# Side-chain replacements in a minibinder against glycine cleavage system H protein

The binder covers a patch of strands and connecting loops on the glycine cleavage system H protein from Nitrososphaerota. Isoleucines, a proline and aromatic residues give this surface a nonpolar component, while several arginines, a lysine and a glutamate supply charge. The starting design, a 64-residue minibinder, pairs a short strand with one of the target's strands and lays its fourth helix across the patch.

Target sequence: MSERRSVQERLLTYDNLWVKIEQRSPTPMIRVGIKDTVLKTIGQVEAFRALPKGRCVNKGYPFGSIEHGRKIIILRSPVTGSIVEVNEEVIKNSQLINEDPYGKGWIAVLKPNNIEELNALL

Starting binder sequence: DEEEEALMAFFANAGEVDADELLRMDRPLLRREAANKDAPDGSEKRRQIADFAEMMLERLEERR

Co-folded model of the target and the binder:
Amino acid sequence: MSERRSVQERLLTYDNLWVKIEQRSPTPMIRVGIKDTVLKTIGQVEAFRALPKGRCVNKGYPFGSIEHGRKIIILRSPVTGSIVEVNEEVIKNSQLINEDPYGKGWIAVLKPNNIEELNALL
Amino acid sequence: DEEEEALMAFFANAGEVDADELLRMDRPLLRREAANKDAPDGSEKRRQIADFAEMMLERLEERR
């Protein structure tokens, strides 16, 4: 078993988000959600909102928000590209973010304009 | 427009905001910025901020 370079070294992060590269045809995409370490700090997510599918986003600029009490956490895109999916189940039931942050609690899938941008996440 | 530039800078730099602070934000400015989301020759960053401002206005209305 030659996994000195374990798959866990590939857990990508950006700001408050975990990032997973999904190899899709015709181009790779990224799936994002809220890191569990961030969730431990902010507590129960009471709402999640995002710009709708189809919108263009710029790296470092806001695409969504999560809320707890009076705090609103601004979520920023890891890439310049577009929103291809927003998790509507999380919109309806933001508790999924806390219950299963790396699974059912994913929040968006983004398509980078330039796949070379993904190198900055590695 | 200086007001629009200030709003862009606020959303570009804020990581976290207080909801009460947002409720005190100038709603006419936010509505004007949200209307820019459809501007045909605005920058992509400007359009993104405008879309986000509209989303935040809608969320504030839901909370109240």

All structures and outcomes described here come from computational prediction and assessment of the interface, not from measurement. Each trial makes one or more replacements in the parent, the best design up to that point, and only a variant that improves on the parent is carried forward. Target residues are labelled as such, and all others belong to the binder.

## The short strand and the residues leading into it

Trial 1 combines F11→W, E16→W and M55→E, and is predicted to be severely damaging. In the parent, F11 rests against target I74, E16 forms a salt bridge with target K71, and M55 lies over target R49, A50 and L51. The variant cannot be placed reliably on the target. The bulky tryptophans or the new charge at a packing position could be responsible, but their effects are not separable.

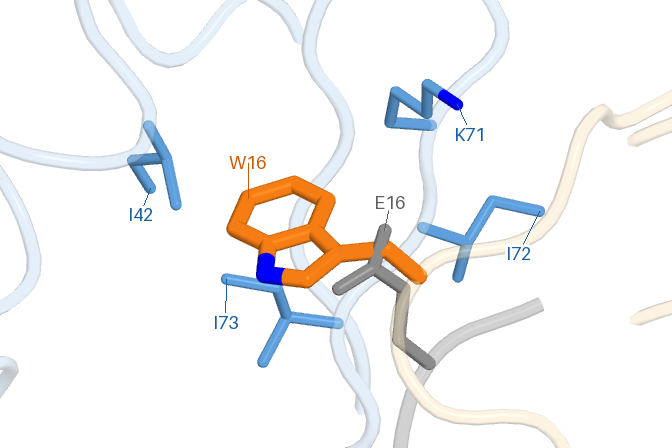
E16→W, with the old side chain in gray, the new one in orange, and target I42, K71, I72 and I73 in blue. The close-ups each come from a single predicted structure, whose polar contacts are dashed; the text counts only contacts that most of the models share.

In trial 2, F11→L alone is predicted to be tolerated, with no real gain, so the parent stands. Leucine loses the ring's contact with target I74 but keeps the backbone hydrogen bond to target R76, which suggests that the aromatic contact contributes little.

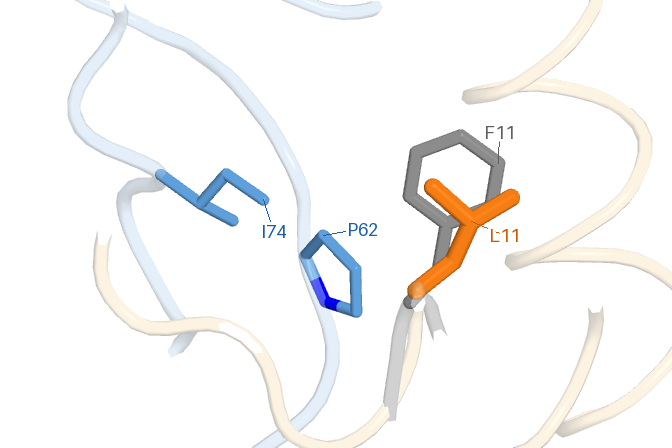
F11→L beside target P62 and I74.

Trial 3 pairs A14→Y with V17→W and is disfavored by the calculation. Y14 settles against target I72 and I74, whereas W17 loses valine's backbone pairing and side-chain contact with target I72. G15 switches its backbone partner from target I74 to target I72, and residues 11, 12 and 14 lose their hydrogen bonds to target R76. The larger side chains appear to push the strand out of register.

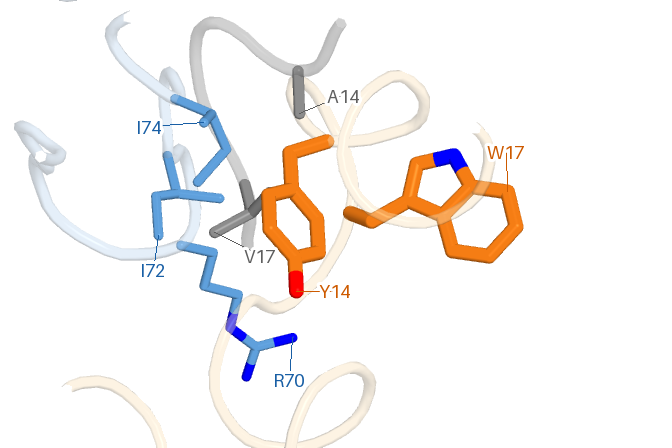
V17→W and A14→Y near target R70, I72 and I74, with the parent superimposed on the new pose.

## The fourth helix and the target's loops

Trial 4 introduces E16→Q, K45→H and Q48→I, giving what is expected to be a much weaker binder. The parent's K45 lies against target N58 and Y61, and its Q48 hydrogen-bonds to the backbone of target N58, Y61 and P62. No dependable complex emerges for the variant. Isoleucine cannot reproduce the hydrogen bonds of an amide, a plausible cause, although the other replacements may contribute.

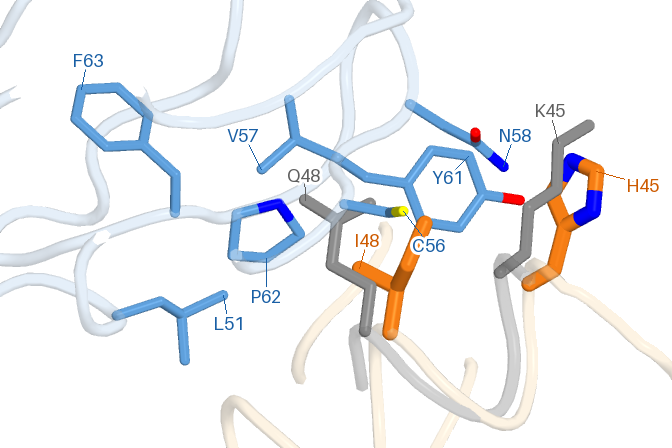
Q48→I and K45→H with target V57, N58, Y61 and P62.

In trial 5, I49→N with R63→K is predicted to be damaging. I49 originally touches the ring of target Y61, while R63 forms a salt bridge with target E67 and a hydrogen bond to the backbone of target G69. Neither new residue keeps a consistent contact, so the cost may reflect lost nonpolar packing, lost polar bonds or both.

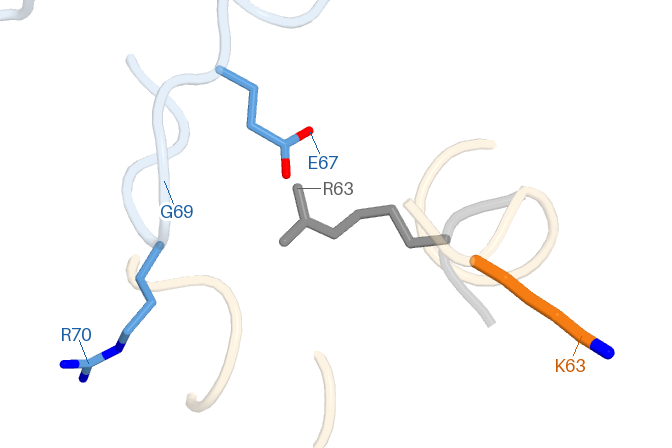
R63→K near target E67, G69 and R70.

Trial 6, comprising F11→Y, Q48→Y and M56→I, is strongly disfavored. The parent's contacts at these positions include those of F11 with target I74 and of M56 with target S65 and I72, but the variant's placement is too uncertain for comparison. One possible explanation is that a tyrosine ring cannot fit where Q48 reaches the target backbone.

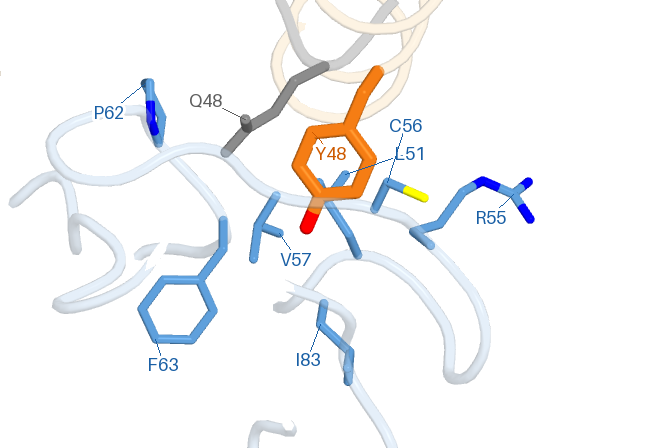
Q48→Y among target L51, V57, P62 and F63, with the variant superimposed on the parent's pose.

Trial 7 makes E44→A and Q48→K, and the pair is predicted to be highly damaging. Again no reliable binding arrangement is found. Because E44 only grazes target N58 in the parent, Q48 is the likelier source of the loss. Lysine can donate hydrogen bonds but, unlike glutamine, cannot accept them, and it brings a charge into a closely packed site.

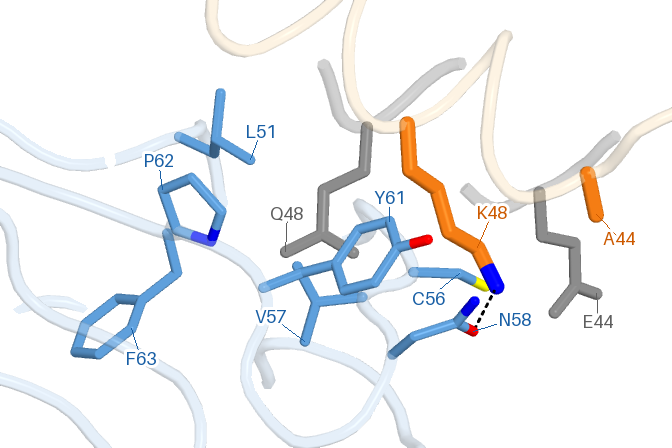
Q48→K and E44→A with target V57, N58, Y61 and P62.

## Around the target's isoleucine-rich strand

In trial 8, D18→E is predicted to be neutral and is not retained. Aspartate forms a salt bridge with target R70, which the longer glutamate scarcely touches. The E16 salt bridge to target K71 and the M56 contact with target I72 also disappear, while D51 gains packing against target R55. These salt bridges from the strand seem dispensable.

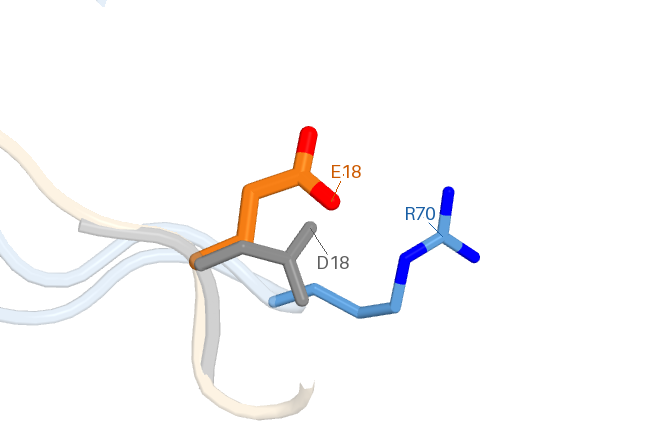
D18→E beside target R70.

Trial 9 combines F11→Y and E16→N and is expected to bind about as well as the parent, which stays in place. Y11 keeps the contacts with target I74 and R76 and also reaches target P62. N16 remains against target I73 but loses target K71. This tolerance suggests that F11→Y was not by itself the problem in trial 6.

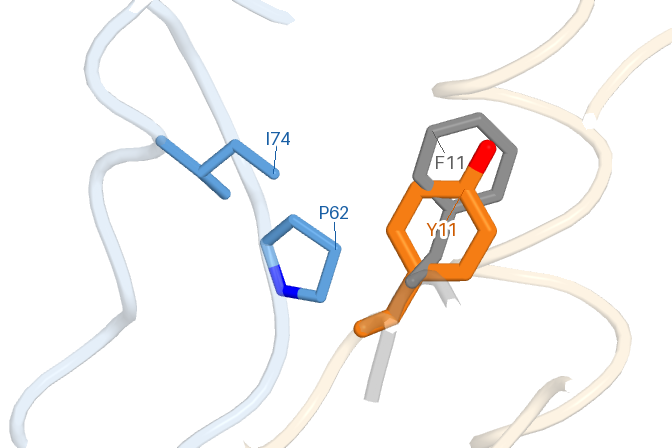
F11→Y with target P62 and I74.

In trial 10, the single replacement M56→L is predicted to be advantageous. Methionine touches target S65 and I72, whereas leucine touches only the latter. Elsewhere, E16 trades its salt bridge with target K71 for a hydrogen bond to target H68. A compact, less flexible hydrocarbon side chain may suit the isoleucine surface better. This variant becomes the parent.

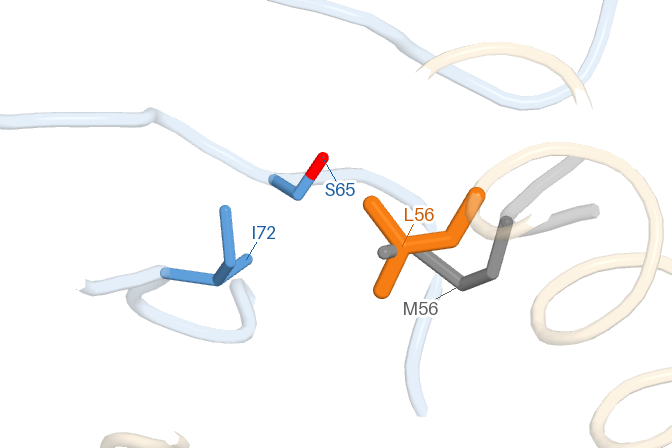
M56→L next to target S65 and I72.

Trial 11 tests V17→I, which is tolerated in the calculation but brings no advantage and is not kept. Backbone pairing with target I72 persists, and isoleucine adds a contact with target I74, although L56 loses its own with target I72. Both valine and isoleucine are β-branched and suit strands, which probably explains their equivalence.

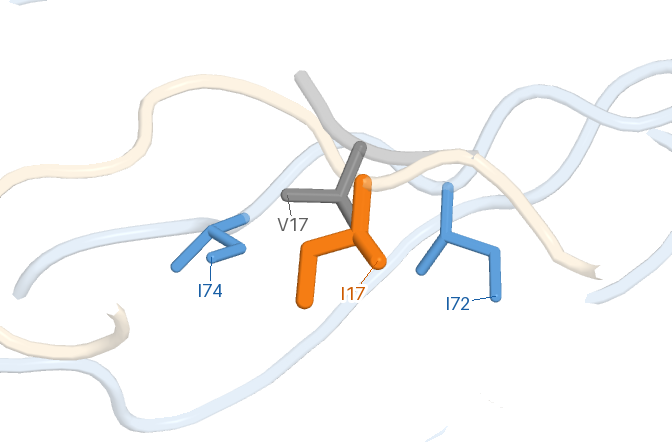
V17→I alongside target I72 and I74.

Trial 12 brings together A14→Y, K45→A and R63→N, and the calculation strongly disfavors it. Residues 12 and 14 lose their backbone hydrogen bonds to target R76, as they did when Y14 appeared in trial 3. A45 keeps contact with target Y61 but not target N58, and the short, neutral N63 no longer engages target E67 or G69. Losses at several separate sites probably add up.

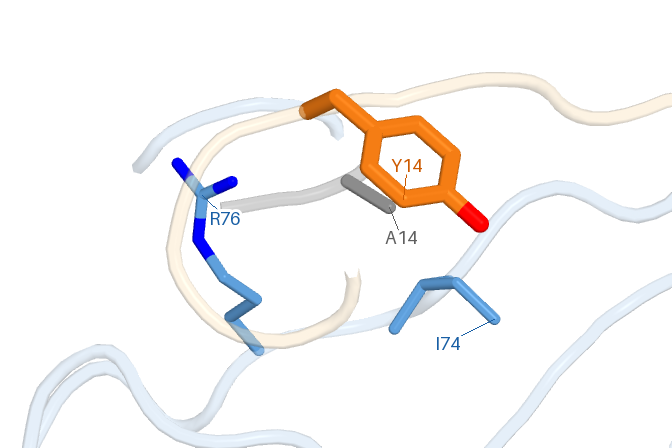
A14→Y near target I74 and R76.

With A14→L, V17→I and F52→Y, trial 13 is expected to yield a far weaker binder. L14 and I17 preserve their backbone hydrogen bonds, and I17 was tolerated alone. F52, however, spans target P62, F63, G64, S65 and I74, while Y52 touches only target Y61 and P62. K45 also loses its packing. The added hydroxyl may be unable to fit the phenylalanine's seat, though a contribution from L14 is not excluded.

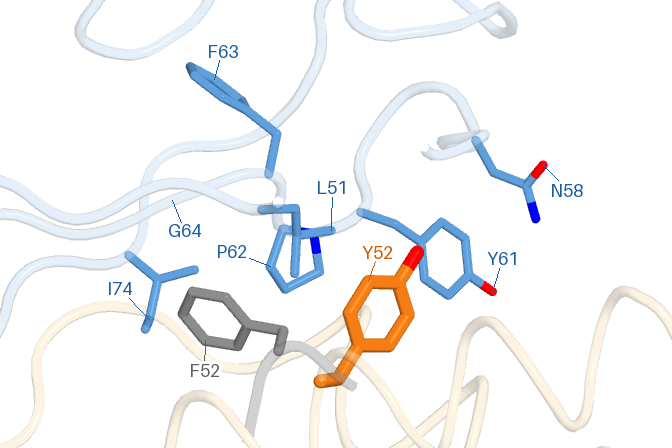
F52→Y among target Y61, P62, F63, G64 and I74.

## The rim and positions outside the contact surface

Trial 14 pairs E16→L with R32→K and is favored by the calculation. L16 gives up the hydrogen bond to target H68 and lies against target K71, presumably along its hydrocarbon stem. A19 gains packing with target R70, and I49 with target P62. Residue 32 has no persistent target contact in either form, making L16 the likelier contributor, although it is not tested alone. Both replacements pass into the parent.

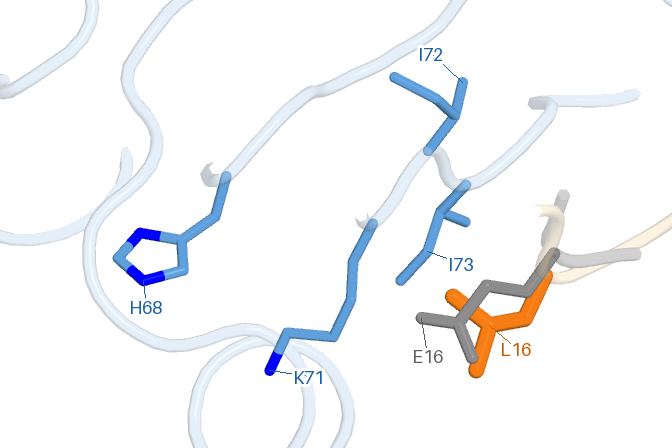
E16→L with target H68, K71, I72 and I73.

In trial 15, E33→V, A39→D and E44→A are together predicted to be advantageous. Residues 33 and 39 make no lasting contact before or after, and residue 44 still only brushes target N58. Elsewhere, D51 gains packing against target L51 and R55 and E62 forms a salt bridge with target R49, while V17, I49 and F52 each shed some packing. Contacts at the replaced positions do not explain the gain. All three replacements are carried forward.

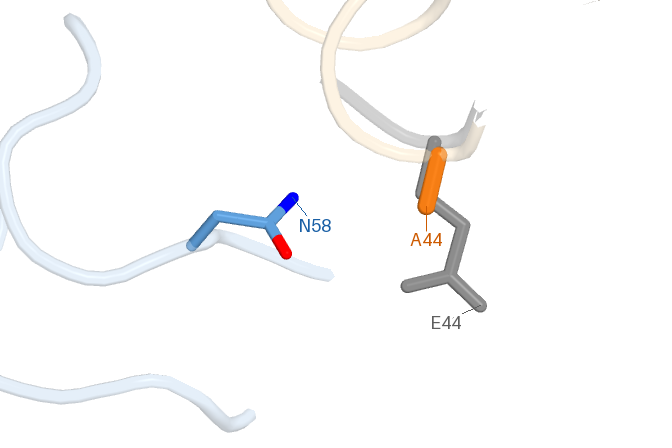
E44→A beside target N58.

## The helix face and its charged partners

Trial 16 introduces V17→S, Q48→R and I49→A, and is predicted to be severely damaging. In the parent, V17 touches target I74 and I49 touches target Y61, but the variant has no trustworthy bound structure. Smaller side chains would reduce that packing, and arginine is probably too long to reproduce the hydrogen bonds of Q48. The result matches the earlier combinations that replaced this glutamine.

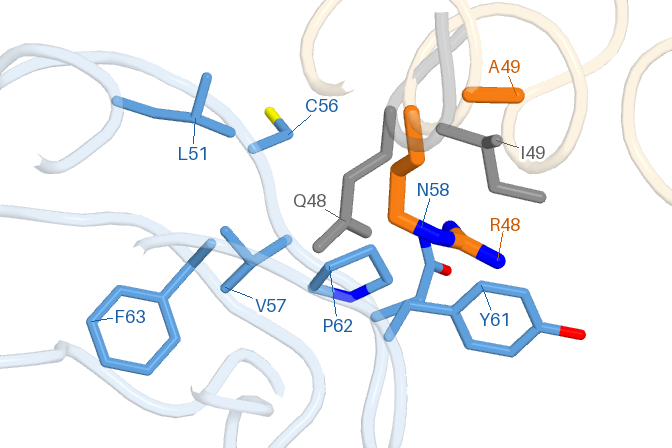
Q48→R and I49→A near target N58, Y61 and P62, with the variant overlaid on the parent's pose.

Trial 17, with R27→G, D51→E and R63→K, is expected to give a weaker binder. E51 retains the salt bridge to target R55, and K63, unlike in trial 5, keeps the bonds to target E67 and G69, so these local contacts do not account for the decline. G15 and V17 lose their hold on target I74, although F11 gains contact there. Glycine at position 27, away from the target, may destabilize the third helix.

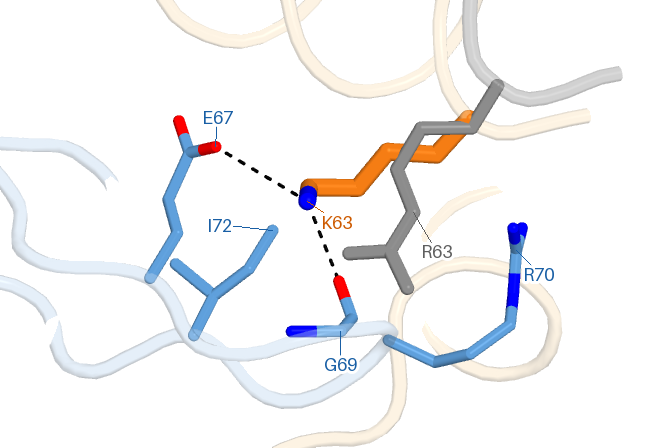
R63→K with target E67, G69, R70 and I72, with the parent overlaid on the new pose.

In trial 18, I49→L and E62→P are heavily disfavored. L49 keeps the contact with target Y61 and adds target P62, but the binder's new proline loses the salt bridge to target R49. The hydrogen bonds from A12 and A14 to target R76 also disappear. Proline is the more likely cause, since it both removes a charge and interrupts helical hydrogen bonding.

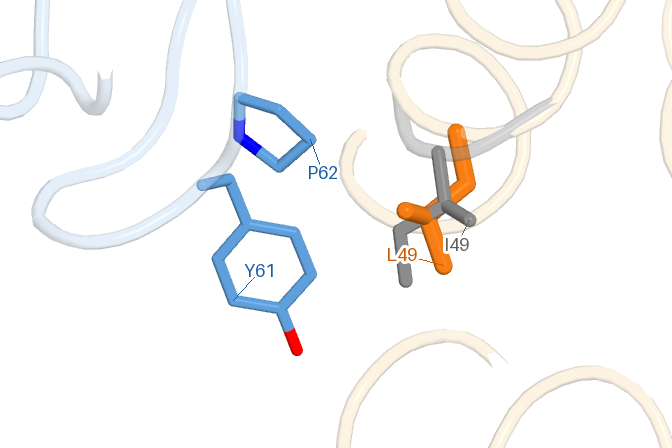
I49→L beside target Y61 and P62.

Trial 19 combines A12→D, A19→Y and E62→H, and is predicted to be very damaging. D12 exchanges a backbone hydrogen bond to target R76 for a salt bridge, and Y19 adds a hydrogen bond to target E67 while losing contact with target I72. H62 no longer engages target R49, A14 releases target R76, and D51 and M55 lose some packing. The new polar contacts apparently fail to compensate.

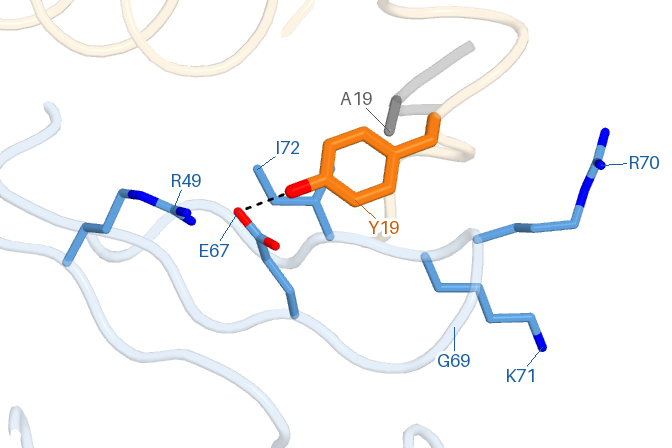
A19→Y among target R49, E67, R70 and I72.

## The interface as a whole

The best design is that of trial 15, which carries E16→L, R32→K, E33→V, A39→D, E44→A and M56→L. Its interface is predicted with confidence, and it is expected to be a much stronger binder than the starting design.

Final binder sequence: DEEEEALMAFFANAGLVDADELLRMDRPLLRKVAANKDDPDGSAKRRQIADFAEMLLERLEERR

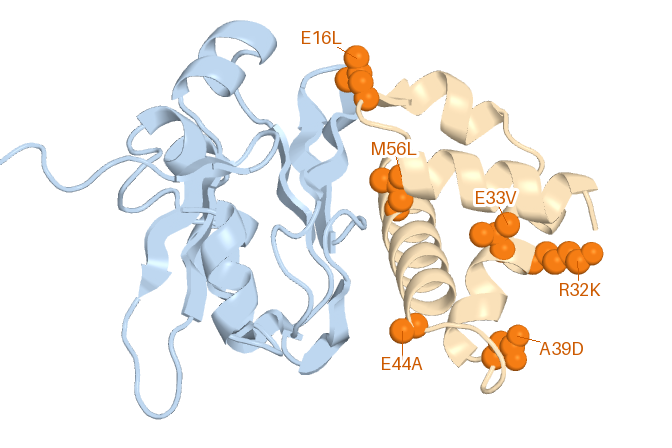
The final complex, with the target in pale blue, the binder in pale orange and the side chains that differ from the start as orange spheres.

The predictions favor a binder that keeps its backbone in register with the target: G15, V17 and A19 pair with target I74, I72 and R70, respectively, while residues 11, 12 and 14 hydrogen-bond to target R76. Small side chains at 12, 14 and 19 and valine or isoleucine at 17 suit this arrangement. Positions 11, 16 and 18 are more permissive, and leucine at 16 belongs to a favored combination.

Along the fourth helix, the calculation favors glutamine at 48 to bond with the backbone of target N58, Y61 and P62, and phenylalanine at 52 to cover target P62, G64 and I74. Nonpolar residues at 49, 55 and 56 complete this face, with leucine at 56 the only gain traced to a single replacement. Complementary charges surround it: D20, D51 and E62 meet target R70, R55 and R49, and R59 and R63 meet target E67.

The predictions argue against replacing Q48, adding a hydroxyl to F52, placing large aromatics at 14, 17 or 19, removing the charge at 62 or 63, and putting proline or glycine into the helices. Each of these cautions is inferred from trials with several replacements, and the most consistent concerns Q48, since no variant lacking it gives a reliable predicted complex.